User: The target is a DUF5615 domain-containing protein from Nostocales.

Target sequence: MNNLRFLADVHISPLTVAALKLKGYDILQSTDLLPNTAADVDILGLARVEGRIIITQDLNFLMLITMNLI

Starting nanobody: QVQLQESGGGLVQSGGSLRLSCAASRNISSLIGVGWYRQAPGNQRELVASITRNGYIYYVDSVKGRFTISRDIAENTVYLQMNSLNPEDTAVYYCKGILRVGPYTYTYWGKGTQVTVSS

The predicted pose of the binder on its target:
């Protein structure tokens, strides 16, 4: 778990993502690779293929993150 | 530094096909993703299709089943095969590449290639 990799969904501020990058986290903004209107299933699919853990405030994604970690 | 060069645009009749190419100046497997965007006059640049390093492919709904993104790592080139074109596909098409170096993410754009679909 020393090199966990993250994907921030569309609801996470770009300023928050930038701050986490400066603290040394491996995090990408989902809008770098997907449109801001992308469906949750596309964001999940991207995260799965790229081996990234989703960061979100959305309750729907909290369920999906739990399922990916188990 | 990554340089991207689009080619393959042109004038085509409705129902026709074009294949766009995006040649990269470095190994495309080092990019975390490559995407095709388009911009019609007066509109914002919008994502059309993308492919990630590990092979996740996204298409906007309006092009699903008509457009296919692919890559040739040996040629450092990403392709967009565009079939069943209609006038609403008319735009300048741009290639976008994303490079990560340590904590930093860099975005590179090509100069664009014009696609014009006549009715």
């Amino acid at each position: 778990m020393n090199n966990l990799r993250f994907l921030a969904d569309v609801h996470i501020s770009p300023l928050t993502v930038a701050a986490l990058k400066l603290k040394g986290y491996d995090i990408l903004q989902s809008t770098d690779l997907l449109p801001n209107t992308a469906a949750d299933v596309d964001i999940l699919g991207l995260a799965r293929v790229e081996g990234r853990i989703i960061i979100t405030q959305d309750l729907n994604f909290l369920m999906l993150i739990t399922m990916n970690l188990i | 530094q990554v340089q991207l060069q689009e080619s393959g645009g042109g004038l085509v009749q409705s129902g026709g096909s074009l294949r766009l190419s995006c040649a990269a100046s470095r190994n495309i497997s080092s990019l975390i993703g490559v995407g095709w965007y388009r911009q019609a006059p007066g509109n914002q640049r919008e994502l059309v299709a993308s492919i990630t390093r590990n092979g996740y492919i996204y298409y906007v709904d309006s092009v699903k089943g008509r457009f296919t993104i692919s890559r040739d790592i040996a040629e450092n080139t990403v392709y967009l095969q565009m079939n069943s074109l209609n006038p609403e596909d008319t735009a300048v098409y741009y290639c976008k590449g994303i490079l990560r170096v340590g904590p930093y993410t860099y975005t590179y754009w090509g100069k664009g290639t014009q696609v014009t679909v006549s009715s």

Expert: Every structure and binding outcome here is a computer prediction, not a measurement.

User: What does Y56→R do in the binder's CDR2?

Expert: Y56 lies against target D42, G45, L46 and V49 and hydrogen-bonds to D42. The substitution is computed to be strongly unfavorable, so the starting design remains the incumbent. No reliable binding pose emerges. This largely nonpolar stretch of helix probably suits a ring better than a flexible, charged chain, despite the acidic D42.

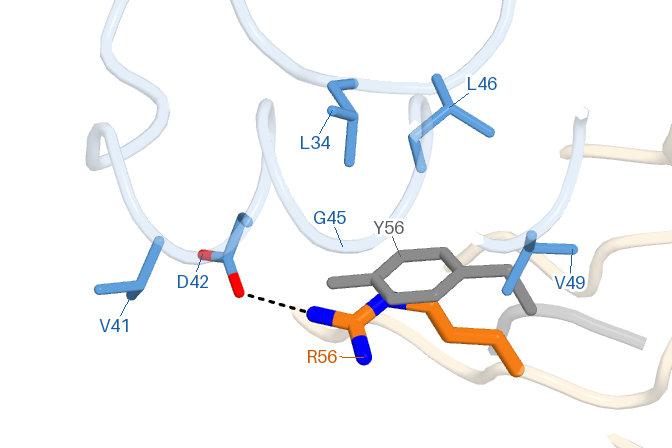
Y56→R near target D42, L46 and V49, with the old side chain gray, the new one orange and target residues blue. Each close-up shows one of several predicted models, with close polar atoms joined by dashes; the text follows the consensus of the predictions, so the two can differ.

User: What about S50→E/G55→L/P103→S?

Expert: Binder S50 hydrogen-bonds to the backbone of target L33, G55 grazes target V49 and E50, and P103 in CDR3 grazes target K21. This mutant is computed to be far less favorable than the incumbent. It cannot be placed with confidence. A charge beside L33 may be costly, but the three effects cannot be separated.

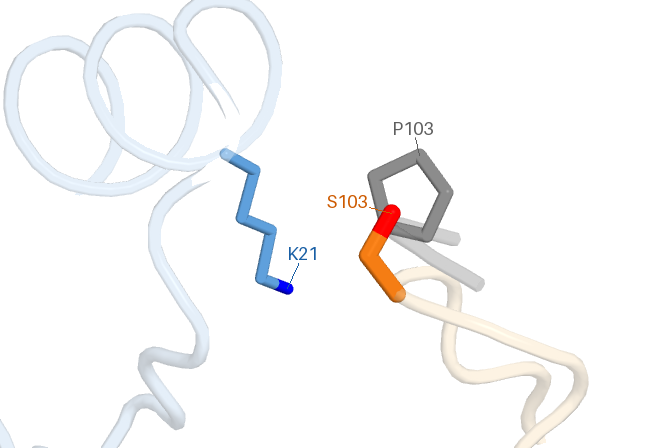
P103→S, overlaid on the earlier pose, near target K21.

User: How does I32→W/T52→E fare?

Expert: I32 in CDR1 rests on target L28, while T52 in CDR2 contacts target L33, L46 and E50, hydrogen-bonding to the last. The pair is computed to be highly unfavorable and is dropped. No dependable complex is predicted. Glutamate might repel E50, or tryptophan might be too bulky.

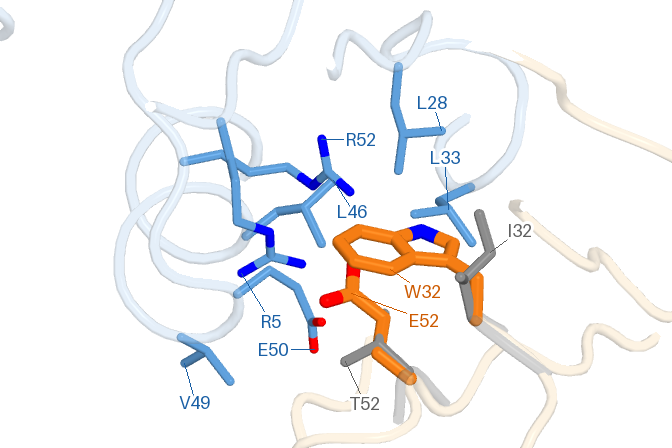
I32→W/T52→E, overlaid on the earlier pose, near target L28, L33 and E50.

User: And G33→K/Y56→F?

Expert: G33 in CDR1 only brushes target L33, and Y56 sits on the target helix, bonded to D42. Together the substitutions are computed to be favorable, making this the incumbent. K33 leans on L33 and hydrogen-bonds to its backbone, while binder S50 loses its own bond there. F56 gives up the D42 hydrogen bonds but keeps the helix packing and adds target L34. Binder I32, Y58 and P103 also gain contacts with target L33, A38 and L22, respectively. The tyrosine hydroxyl seems dispensable, though neither substitution can be credited alone.

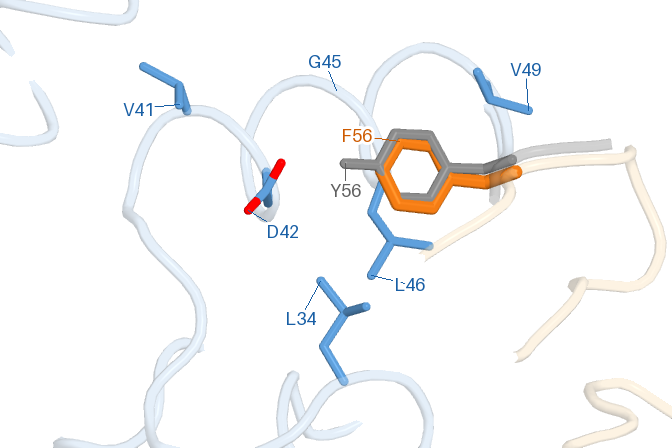
Y56→F among target L34, D42, G45, L46 and V49.

User: What happens with S50→V?

Expert: Binder S50 now makes only slight contact with target L33. Valine is computed to be favorable and joins the incumbent. It lightly touches target L33 and L34, so contacts explain little. A small nonpolar group plausibly suits these leucines better than a hydroxyl that has lost its partner.

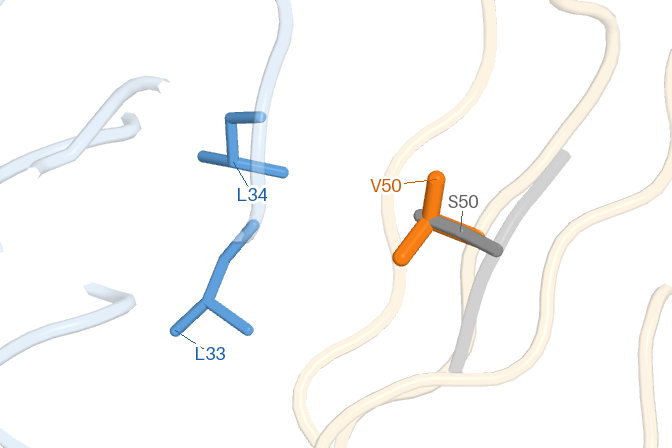
S50→V beside target L33 and L34.

User: What about G55→R/F56→E/Y58→F, all in CDR2?

Expert: G55 skims target V49 and E50, F56 covers the helix patch, and Y58 lies against target L34, P35, A38 and D42. The combination is computed to be strongly unfavorable, and the incumbent stands. With no trustworthy pose, the cause is uncertain, but replacing a ring with an acid beside D42 and nonpolar residues is a likely contributor.

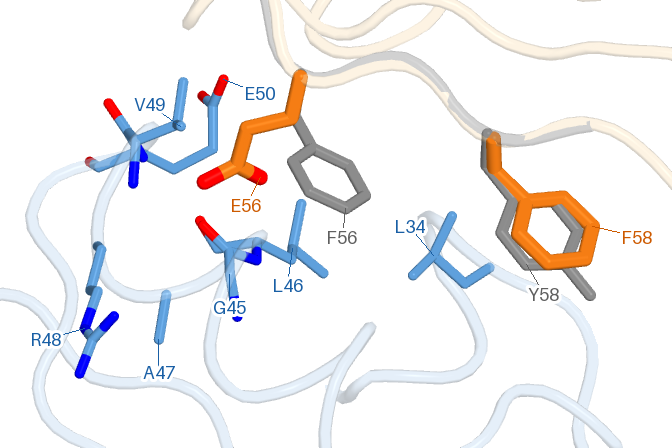
F56→E/Y58→F, overlaid on the earlier pose, near target L34, L46 and V49.

User: How does G55→A/F56→N/P103→R compare?

Expert: G55 hardly reaches the target, F56 spans target L34 and the helix, and P103 rests on target K21 and L22. This set is computed to be much less favorable and is discarded. Its placement is unresolved. Small, polar asparagine probably cannot replace the ring's packing, though the other substitutions may contribute.

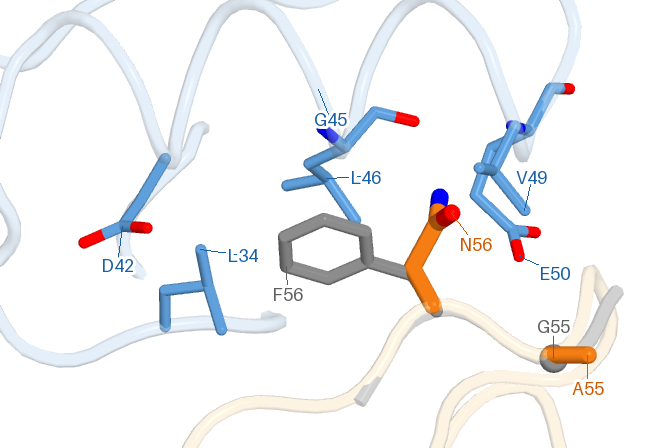
G55→A/F56→N, overlaid on the earlier pose, near target D42, L46 and V49.

User: And F56→S alone?

Expert: F56 contacts target L34, D42, G45, L46 and V49. Serine is computed to be highly unfavorable, so phenylalanine stays. No convincing pose is found. As a lone substitution, it shows that the predicted interface depends on this position, probably because a broad ring covers the surface over the target's small G45.

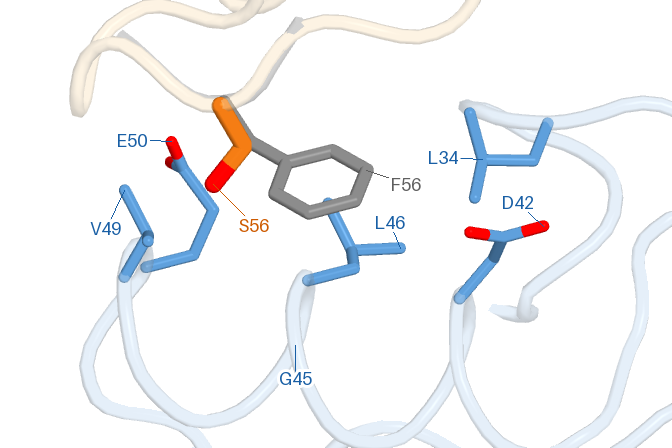
F56→S, overlaid on the earlier pose, near target G45, L46 and V49.

User: What does P103→R do by itself?

Expert: P103 sits against the target's helical K21 and L22. Arginine is computed to be unfavorable and is not kept. It touches the same residues, and binder N54 gains a hydrogen bond to target E50, so the contacts do not explain the decline. Positive charge near K21, or the loss of proline's rigidity, might.

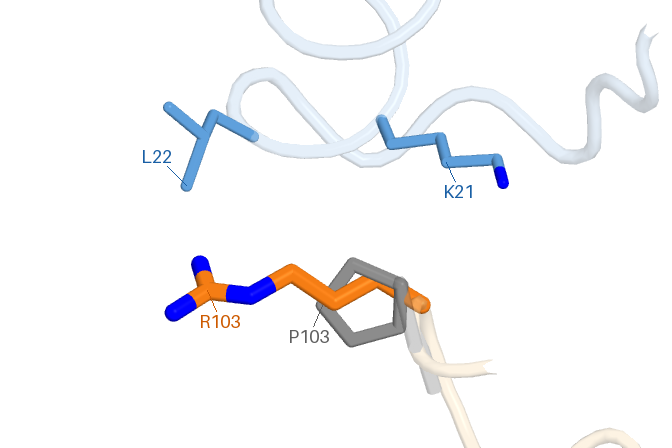
P103→R beside target K21 and L22.

User: What about N54→R/R100→S/T105→I?

Expert: N54 in CDR2 contacts target V49 and E50. In CDR3, R100 forms a salt bridge with target D26, bonds to the I27 backbone and rests on L28, but lies near the target's positive R52. T105 grazes target K21. The trio is computed to be favorable and becomes the incumbent.

R54 keeps the old contacts and adds a hydrogen bond to the E50 backbone, despite nearby target R5. S100 only brushes L28, and I105 settles against target D32. Binder K33 gains a bond to the D32 backbone, and the backbone of binder R53 gains one to E50. These additions and relief from R52 may outweigh the lost salt bridge, but no substitution is isolated.

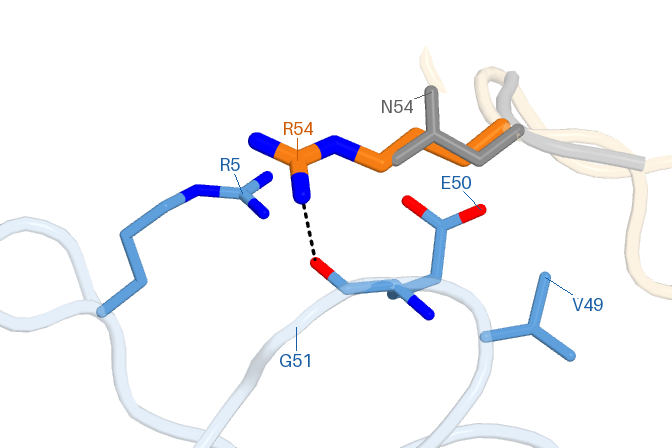
N54→R near target R5, V49, E50 and G51.

User: How does I32→V/R53→K/Y58→L fare?

Expert: I32 touches target L28 and L33, R53 bonds through its backbone to target E50, and Y58 spans target L34, P35, A38 and D42. The result is computed to be strongly unfavorable, leaving the incumbent in place. V32 keeps both contacts, but K53 scarcely reaches E50 and L58 loses P35 and A38. Binder K33 also loses its D32 bond, and T52 its packing against E50. Leucine's shorter reach across the target loop is one plausible cause.

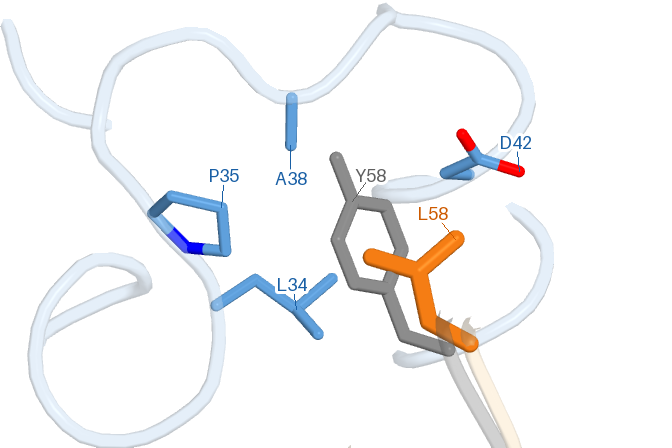
Y58→L near target L34, P35, A38 and D42.

User: And G55→E/I98→T?

Expert: G55 skims target V49 and E50, and I98 in CDR3 skims target D32. The pair is computed to be about neutral and is not adopted. Both new side chains remain just as marginal, which probably explains the tolerance.

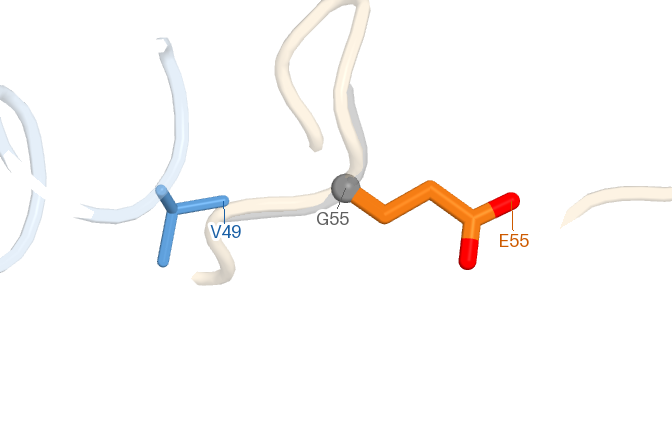
G55→E beside target V49.

User: What does R53→K do alone?

Expert: R53 hydrogen-bonds to target E50 through its backbone. Predicted binding is essentially unchanged, and the incumbent keeps arginine. Lysine preserves the bond, which needs no particular side chain. The earlier triple's decline therefore more likely reflects Y58→L, I32→V or a combined effect.

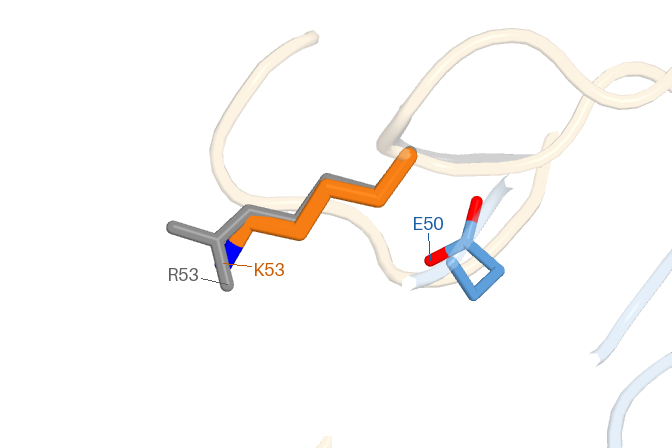
R53→K beside target E50.

User: What about V50→Q?

Expert: Binder V50 lightly touches target L33. Glutamine is computed to be unfavorable by a wide margin, so valine stays. Q50 hydrogen-bonds to the L33 backbone, but binder K33 loses its bond there, R53 its bond to target E50, and Y58 its contact with target A38. The longer polar chain may compete with K33 and shift its neighbors, so that one new hydrogen bond costs more than it brings.

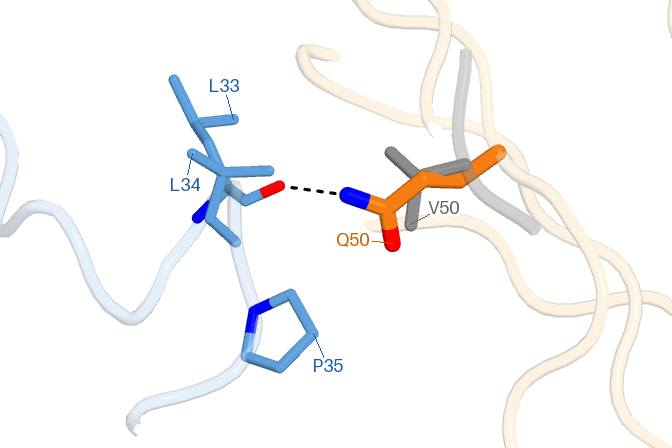
V50→Q near target L33, L34 and P35.

User: How does F56→L/G102→S/I105→W compare?

Expert: F56 covers the helix patch, G102 in CDR3 grazes target K21, and I105 rests on target D32. This mutant is computed to be far less favorable and is set aside. Its binding geometry is uncertain. Leucine may lack the flat surface needed at position 56, although tryptophan's bulk or the loss of glycine's flexibility could also matter.

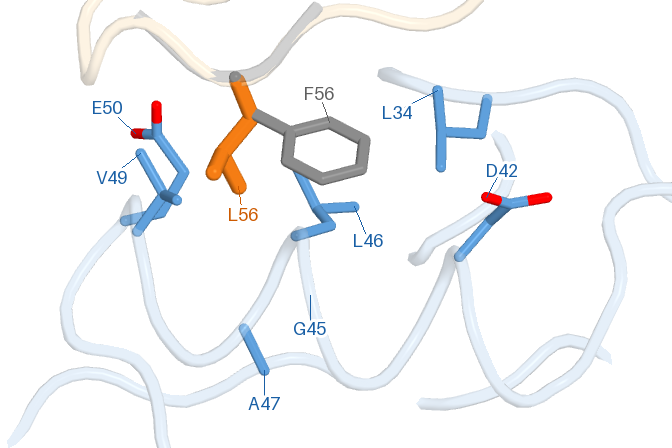
F56→L, overlaid on the earlier pose, near target L34, G45, L46 and V49.

User: And S100→Q?

Expert: S100 makes only glancing contact with target L28. The substitution is computed to be roughly neutral, so the incumbent is retained. Q100 brushes target D26, I27, L28 and R52, while binder K33 and I105 lose their contacts with target D32. Those interactions may simply carry little weight.

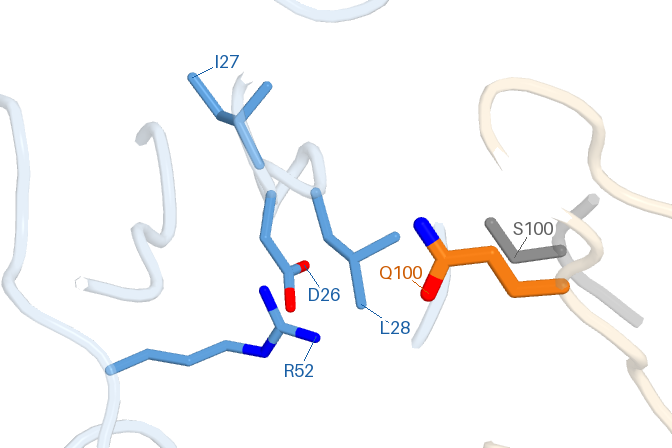
S100→Q near target D26, I27, L28 and R52.

User: Which design is best overall?

Expert: The incumbent, carrying G33→K/S50→V/N54→R/Y56→F/R100→S/T105→I, is computed to be far more favorable than the start, with a confidently predicted interface.

Its sequence: QVQLQESGGGLVQSGGSLRLSCAASRNISSLIKVGWYRQAPGNQRELVAVITRRGFIYYVDSVKGRFTISRDIAENTVYLQMNSLNPEDTAVYYCKGILSVGPYIYTYWGKGTQVTVSS

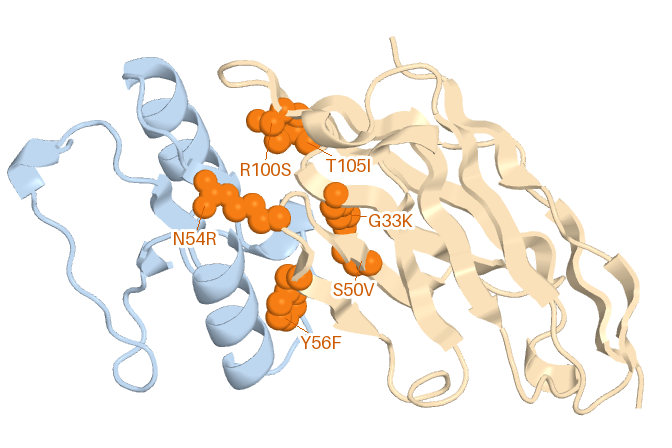
The whole final complex, with the target pale blue, the binder pale orange and side chains that differ from the start as orange spheres.

User: What does this target want from a binder?

Expert: The predictions favor an interface centered on CDR2. Binder F56 lays an aromatic ring across target L34, D42, G45, L46 and V49, and Y58 appears to need similar reach over target P35 and A38. Small, nonpolar valine suits binder position 50. Binder T52, R53 and R54 hydrogen-bond to target E50, partly through backbone atoms. In CDR1, I32 supplies nonpolar packing and K33 reaches the backbone of target D32 and L33. In CDR3, proline is preferred to arginine at 103. The individual value of K33, R54, S100 and I105 is unresolved because each arrives with other substitutions.

The predictions disfavor small polar or charged residues at binder position 56, glutamine at 50 and, less certainly, leucine at 56 or 58. They leave room for lysine at 53, glutamine at 100, and glutamate at 55 paired with threonine at 98.